Reshaping an antibody against LysW

The starting design is an antibody Fv, a pair of variable domains, that sits against strands and loops of the bacterial lysine biosynthesis protein LysW.

Target: MQVQNPNPMTQSVPSEQCPLCAQPVPGGNRIVGEVLSCDGCSAELEVVGINPLRLEEAPEVEEDWGE

Starting design: VH: EVQLVQSGAEVKKPGSSVKVSCKASGGSSKLPSASWVRQAPGQGLEWMGVINAFIDDADYAQKFQGRVTITADESTSTAYMELSSLRSEDTAVYYCARLQKYGDIYYIAYWGQGTLVTVSS VL: NFMLTQPHSVSESPGKTVTISCTRSSGSFDSDNVQWYQQRPGSAPTTVIYRDNKRASGVPDRFSGSIDSSSNSASLTISGLKTEDEADYYCQSYDVSRNSMVFGGGTKLTVL

Structure prediction before any mutation:
């Protein structure tokens, strides 16, 4: 049995998992625009929505912003 | 690609107002929090205020309280800064900046190109 | 509230190392709360170091940031100096209690 959606595996993906490695993101008070470090893969994640919690990989500082 | 694109340079008379825009554009652009920072000729960076665009909540530097209004339109990824009762000492380059938040700390992830505002009679 | 104090100017020769200091006037720096910006003449600032010691995208590893708790200061260190490093450098920290950004006065780096 293979792993979750980044490797096209069949598995439930709730909105509070890391979008890169599926590590559960601990609960807590979150705000839109907050950056979190994933406990599983160290990726920097940005909160893009709440209720439900939505996470995306955070843009790197200065990367491709004027490209 | 994503950019912060500010409105063009302006020449204003004392006592008038100016409104500068700042749009995150290109691709899947987002502007969840923004700050405005100005720089008078030959001077350092001076913070003006910050806004969280999602909840439309702004905080201002005390020096500008009552003269500055910062607003945002989350649907167009655009922030605005309006400065009223302009004086010659308000001549400066006005920068917008996209913020990231880590814990309770905000830091600047990307700077706009700047908008020169010249106040002269 | 607090202020950040930087030397007005520093200079050093190509290939050498320079350190630019940023001293906080009261209270200790919070974790992850020092940023450094580079501004070349006629250009917008760019972020070079954020959250104490993280390099922004494309910044060479000869740029580094550090905190010295005993002197309540942050430092930007640039090794292997190049003439293109000649710029103004600003430190910045966030004042959580006032929801405000605090900038240092800036340091002009001359490479001679």
């Amino acid at each position: 049995m293979q792993v979750q959606n980044p490797n096209p595996m069949t598995q439930s993906v709730p909105s509070e998992q890391c979008p890169l490695c599926a590590q559960p993101v601990p609960g807590g008070n979150r705000i839109v625009g907050e950056v979190l470090s994933c406990d599983g893969c160290s990726a920097e994640l940005e909160v893009v929505g709440i209720n439900p919690l939505r996470l995306e990989e955070a843009p790197e500082v200065e990367e491709d912003w004027g490209e | 690609e994503v950019q912060l694109v500010q409105s063009g340079a302006e020449v204003k008379k004392p006592g008038s107002s100016v409104k500068v825009s700042c749009k995150a554009s290109g691709g899947s652009s987002k502007l969840p929090s923004a700050s405005w920072v100005r720089q008078a000729p030959g001077q350092g960076l001076e913070w003006m205020g910050v806004i969280n665009a999602f909840i439309d909540d702004a905080d201002y530097a005390q020096k500008f309280q009552g003269r500055v209004t910062i607003t945002a339109d989350e649907s167009t990824s655009t922030a605005y800064m309006e400065l009223s009762s302009l004086r010659s000492e308000d001549t400066a380059v006005y920068y917008c900046a996209r913020l990231q938040k880590y814990g309770d700390i905000y830091y600047i992830a990307y700077w706009g190109q700047g908008t020169l505002v010249t106040v002269s009679s | 509230n607090f202020m950040l104090t930087q030397p007005h100017s520093v200079s050093e020769s190509p290939g050498k190392t320079v350190t630019i200091s940023c001293t906080r006037s009261s209270g200790s720096f919070d974790s992850d709360n020092v940023q450094w910006y580079q501004q070349r003449p006629g250009s917008a600032p760019t972020t070079v170091i954020y959250r104490d010691n993280k390099r922004a995208s494309g910044v060479p590893d000869r740029f580094s940031g550090s905190i010295d708790s005993s002197s309540n200061s942050a430092s930007l260190t640039i090794s292997g100096l190049k003439t293109e490093d000649e710029a103004d450098y600003y430190c910045q920290s966030y004042d959580v209690s006032r929801n405000s950004m605090v900038f240092g006065g800036g340091t002009k780096l001359t490479v001679l």

All structures and binding outcomes here come from computation, not experiment. Numbering runs sequentially along each chain and follows no antibody scheme.

Heavy-chain loops cover the target's Ile31, Val32, Gly33 and Val35, while both chains meet around its Val61 and Glu62. Each step modifies the best design so far, the current lead.

For the variant with aspartate in place of heavy-chain Arg98 and leucine in place of light-chain Tyr50, predicted binding deteriorates sharply. Arg98 forms a salt bridge with target Glu46 and rests against Trp65, while Tyr50 touches target Val61. The variant cannot be placed reliably. Charge repulsion and lost packing are both plausible causes, but this step cannot separate them.

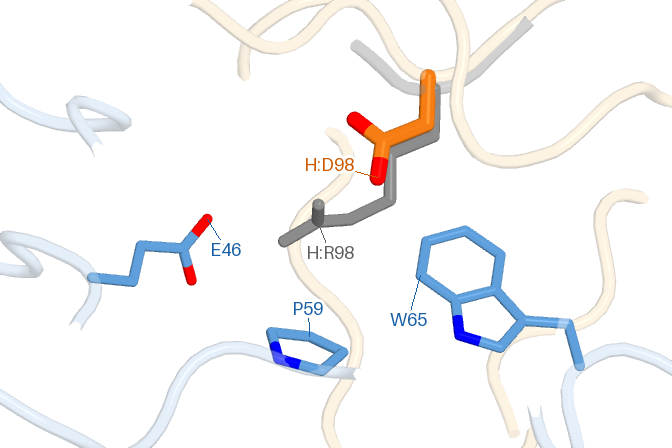
Aspartate (orange) in place of heavy-chain Arg98 (gray), overlaid on the earlier pose, with target Glu46, Pro59 and Trp65 in blue. The close-ups each come from a single predicted structure, whose polar contacts are dashed; some don't hold up in repeat predictions, and the text doesn't count them.

The next step puts tryptophan in place of heavy-chain Tyr110. The predicted outcome is an improvement, and this becomes the current lead. Tyrosine touches only target Glu62, whereas tryptophan also reaches Pro59 and Trp65, probably because its double ring offers a broader surface.

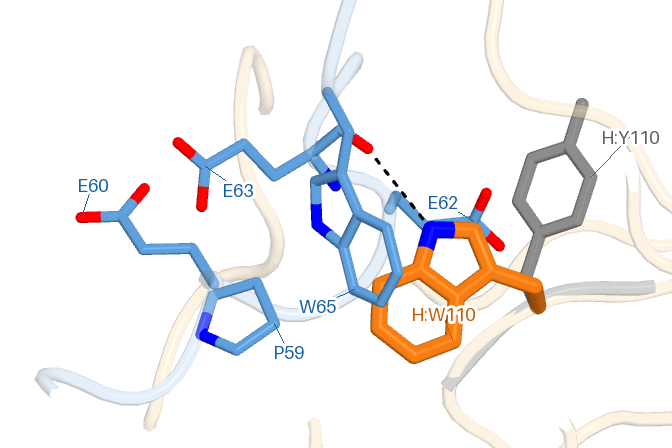
Tryptophan in place of heavy-chain Tyr110, with target Pro59, Glu62 and Trp65.

Swapped into the current lead, tyrosine in place of heavy-chain Ala109 severely impairs modelled binding. Alanine nestles against target Val61 and makes a backbone hydrogen bond with Glu62. No dependable pose emerges for the variant; a bulky ring may prevent that close approach.

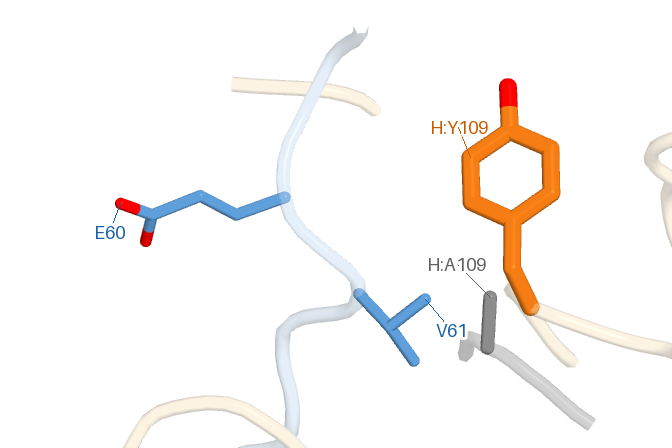
Tyrosine in place of heavy-chain Ala109, with target Glu60 and Val61.

With leucine in place of heavy-chain Pro32, binding is expected to improve, and the replacement is kept. In this first heavy-chain binding loop, proline touches only target Gly33. Leucine adds Val32 and Glu46, suggesting that its longer hydrophobic side chain fills available space.

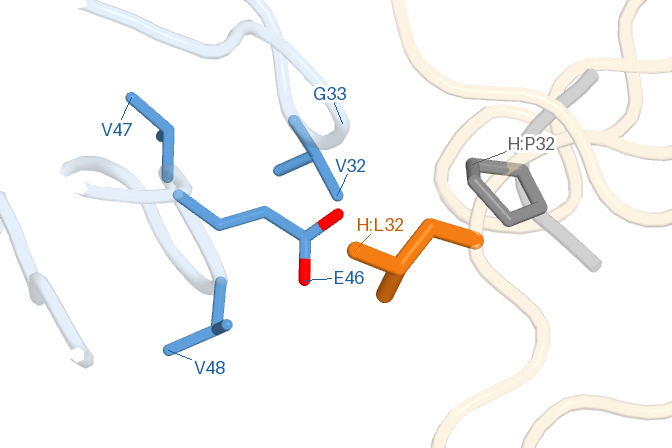
Leucine in place of heavy-chain Pro32, with target Val32, Gly33 and Glu46.

Histidine goes in place of light-chain Arg51. The computed result is a steep decline. Arginine forms a salt bridge with target Glu44, and the variant's position is uncertain. Histidine, shorter and mostly uncharged, is probably a poor partner for that glutamate.

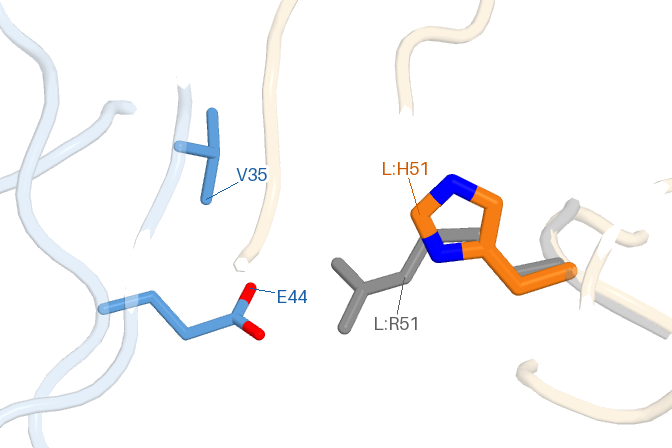
Histidine in place of light-chain Arg51, overlaid on the earlier pose, with target Val35 and Glu44.

Glutamine in place of heavy-chain Gly27 does little to alter predicted binding, so the current lead stands. Glycine only grazes target Gly66 and glutamine finds no lasting contact, so little seems to be lost or gained.

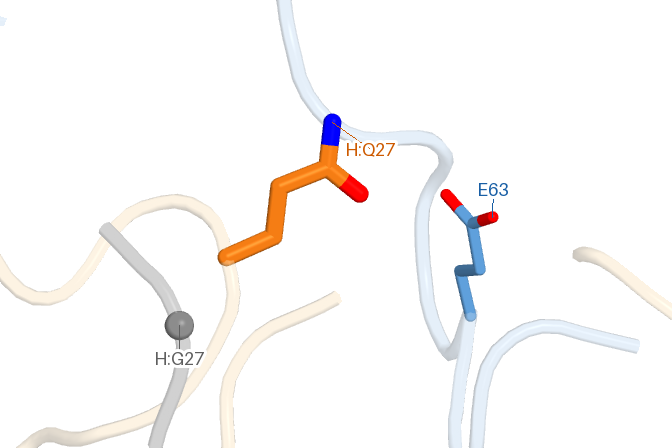
Glutamine in place of heavy-chain Gly27, with target Glu63.

For the variant with lysine in place of light-chain Ala56, modelled binding deteriorates badly. Alanine lies against target Val61 and Glu62, and the variant yields no trustworthy pose. A positive charge might seem suited to this acidic stretch, but lysine may simply be too long to fit.

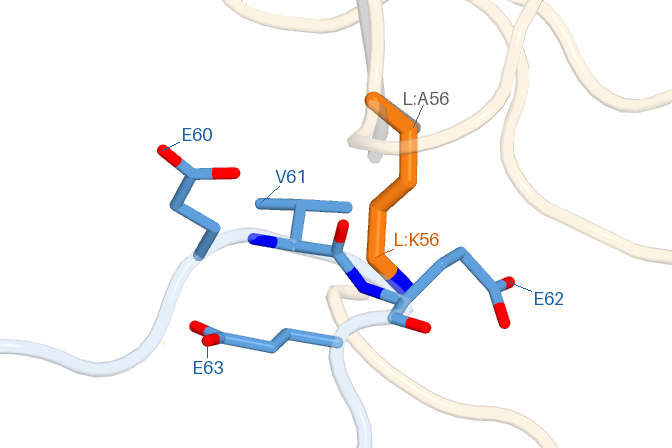
Lysine in place of light-chain Ala56, overlaid on the earlier pose, with target Val61 and Glu62.

Another step puts threonine in place of heavy-chain Ala109. The prediction is a large decline. Alanine's fit against target Val61 and Glu62 again gives way to an uncertain pose. Since both threonine and tyrosine fare poorly, even modest extra bulk appears unwelcome here.

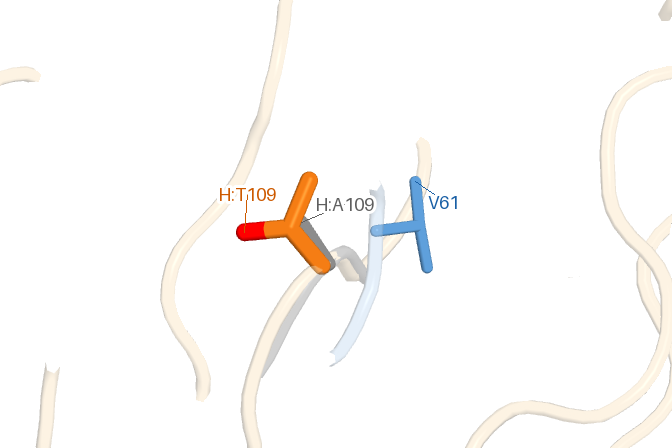
Threonine in place of heavy-chain Ala109, overlaid on the earlier pose, with target Val61.

Swapped back in, tyrosine in place of heavy-chain Trp110 impairs predicted binding. In the current lead, tryptophan contacts target Pro59, Glu60, Glu62 and Trp65 and hydrogen-bonds to the backbone of Glu63. Tyrosine retains only Glu62 and Trp65, supporting the case for the larger ring.

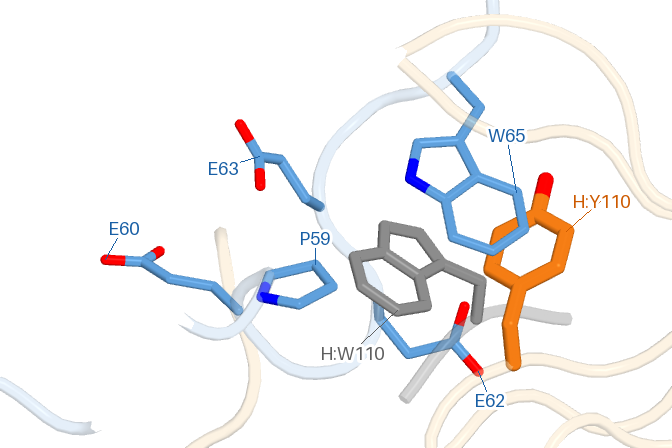
Tyrosine in place of heavy-chain Trp110, with target Pro59, Glu60, Glu62, Glu63 and Trp65.

With isoleucine in place of heavy-chain Trp110, binding is expected to weaken greatly. Of tryptophan's contacts, only a faint brush with target Glu62 survives, and light-chain Ser57 stops packing against target Glu63. Hydrophobicity alone seems insufficient without a broad, flat ring.

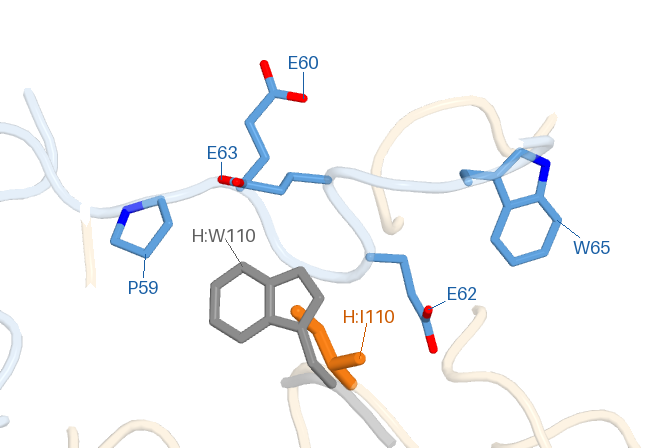
Isoleucine in place of heavy-chain Trp110, with target Pro59, Glu62, Glu63 and Trp65.

Tryptophan goes in place of light-chain Tyr50. The computed outcome is a sharp decline. Either ring touches target Val61, but heavy-chain Ala109 loses its contact there, and light-chain Arg51 loses its salt bridge to target Glu44. Heavy-chain Tyr102 gains contacts with target Val35 and Glu44, and heavy-chain Ile55 with target Met9. These apparently cannot repay the disturbance around the bigger ring.

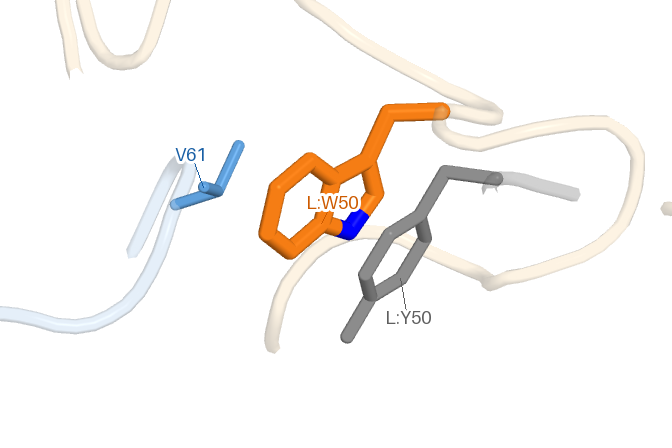
Tryptophan in place of light-chain Tyr50, with target Val61.

Introduced into the current lead, phenylalanine in place of heavy-chain Leu32 impairs modelled binding. Leucine's contacts with target Val32, Gly33 and Glu46 vanish, and the ring finds no stable partner. Heavy-chain Tyr102 gains target Val35, while heavy-chain Trp110 loses target Glu60. The space that suits leucine probably cannot accommodate a rigid aromatic group.

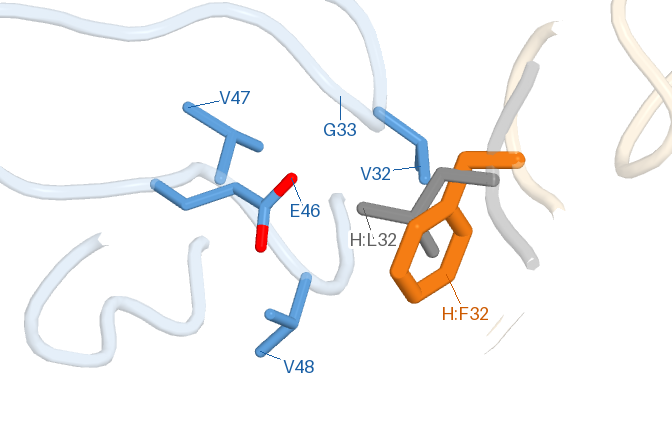
Phenylalanine in place of heavy-chain Leu32, with target Val32, Gly33 and Glu46.

For the variant with glutamine in place of heavy-chain Ser29 and isoleucine in place of heavy-chain Ser33, predicted binding improves greatly, and both are carried forward. Ser29 only skims target Trp65, and Gln29 holds no consistent contact. Ser33 just grazes target Val32, whereas Ile33 settles against Val32 and Gly33. Heavy-chain Phe54 also reaches target Gly49, although heavy-chain Lys30 now lies near the similarly charged target Arg54. Added hydrophobic packing is a plausible explanation, but neither replacement is tested alone.

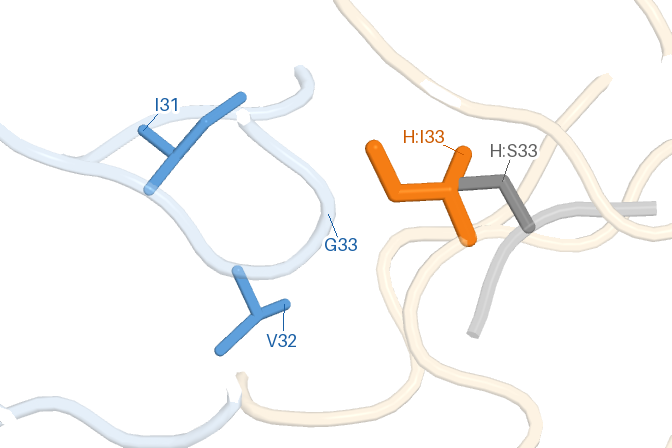
Isoleucine in place of heavy-chain Ser33, with target Ile31, Val32 and Gly33.

The next step combines arginine in place of heavy-chain Gln100 with tyrosine in place of heavy-chain Trp110. The prediction is a large decline. Arginine keeps glutamine's contacts with target Val35 and the Pro59 backbone but loses its hydrogen bond to Glu46. Tyrosine keeps target Glu62 but gives up Pro59 and Glu63. Packing by heavy-chain Leu32 and Ile33 also thins. Tyrosine has fared worse before, but each replacement's share here is unknown.

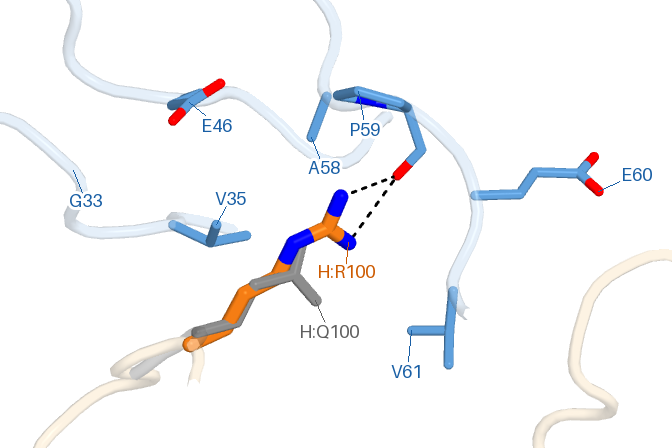
Arginine in place of heavy-chain Gln100, with target Val35, Glu46 and Pro59.

Swapped in alone, lysine in place of heavy-chain Gln100 severely impairs computed binding. Glutamine links target Val35, Glu46 and Pro59, while the variant has no reliable placement. The site may need the hydrogen-bonding geometry of an amide more than a positive charge.

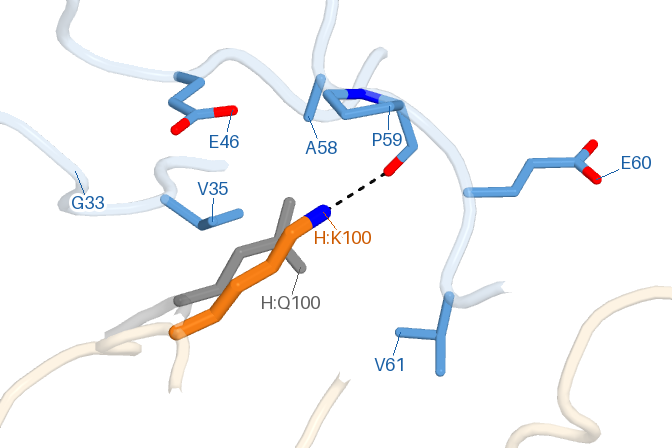
Lysine in place of heavy-chain Gln100, with target Val35, Glu46 and Pro59.

With threonine in place of light-chain Asn99, predicted binding stays about the same, and the replacement is not kept. Neither side chain steadily touches the target. Heavy-chain Gln3 and Gln29 pick up target Trp65, and heavy-chain Lys101 picks up target Glu34, without evident benefit.

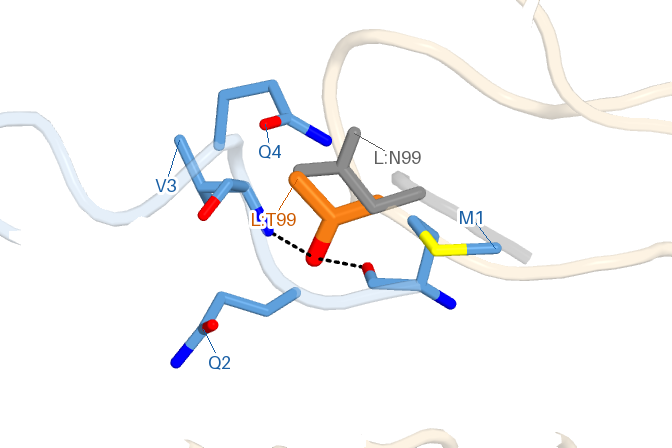
Threonine in place of light-chain Asn99, with target Met1 through Gln4.

The best design overall carries heavy-chain Gln29, Leu32, Ile33 and Trp110, with the light chain unchanged. It has a confidently modelled interface and is predicted to bind far better than the start.

Final design: VH: EVQLVQSGAEVKKPGSSVKVSCKASGGSQKLLIASWVRQAPGQGLEWMGVINAFIDDADYAQKFQGRVTITADESTSTAYMELSSLRSEDTAVYYCARLQKYGDIYYIAWWGQGTLVTVSS VL: NFMLTQPHSVSESPGKTVTISCTRSSGSFDSDNVQWYQQRPGSAPTTVIYRDNKRASGVPDRFSGSIDSSSNSASLTISGLKTEDEADYYCQSYDVSRNSMVFGGGTKLTVL

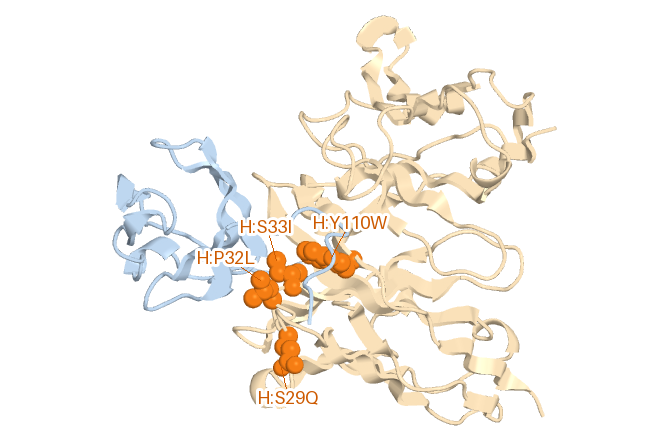
The final complex, with the target pale blue, the binder pale orange and side chains that differ from the start as orange spheres.

Against the target's Val32 and Gly33, the predictions favor branched hydrophobic side chains: leucine at heavy-chain 32 and isoleucine at 33, the latter tested only alongside Gln29. Against target Pro59 and Glu62, they favor tryptophan at heavy-chain 110. Around target Val61, they favor keeping the small heavy-chain Ala109 and light-chain Ala56, together with light-chain Tyr50.

The target's acidic residues appear to want specific partners: light-chain Arg51 for Glu44, and heavy-chain Gln100 and probably Arg98 for Glu46. The predictions argue against crowding the alanine sites, shrinking heavy-chain Trp110, enlarging heavy-chain Leu32 or light-chain Tyr50, and adding positive charge merely because a glutamate is nearby.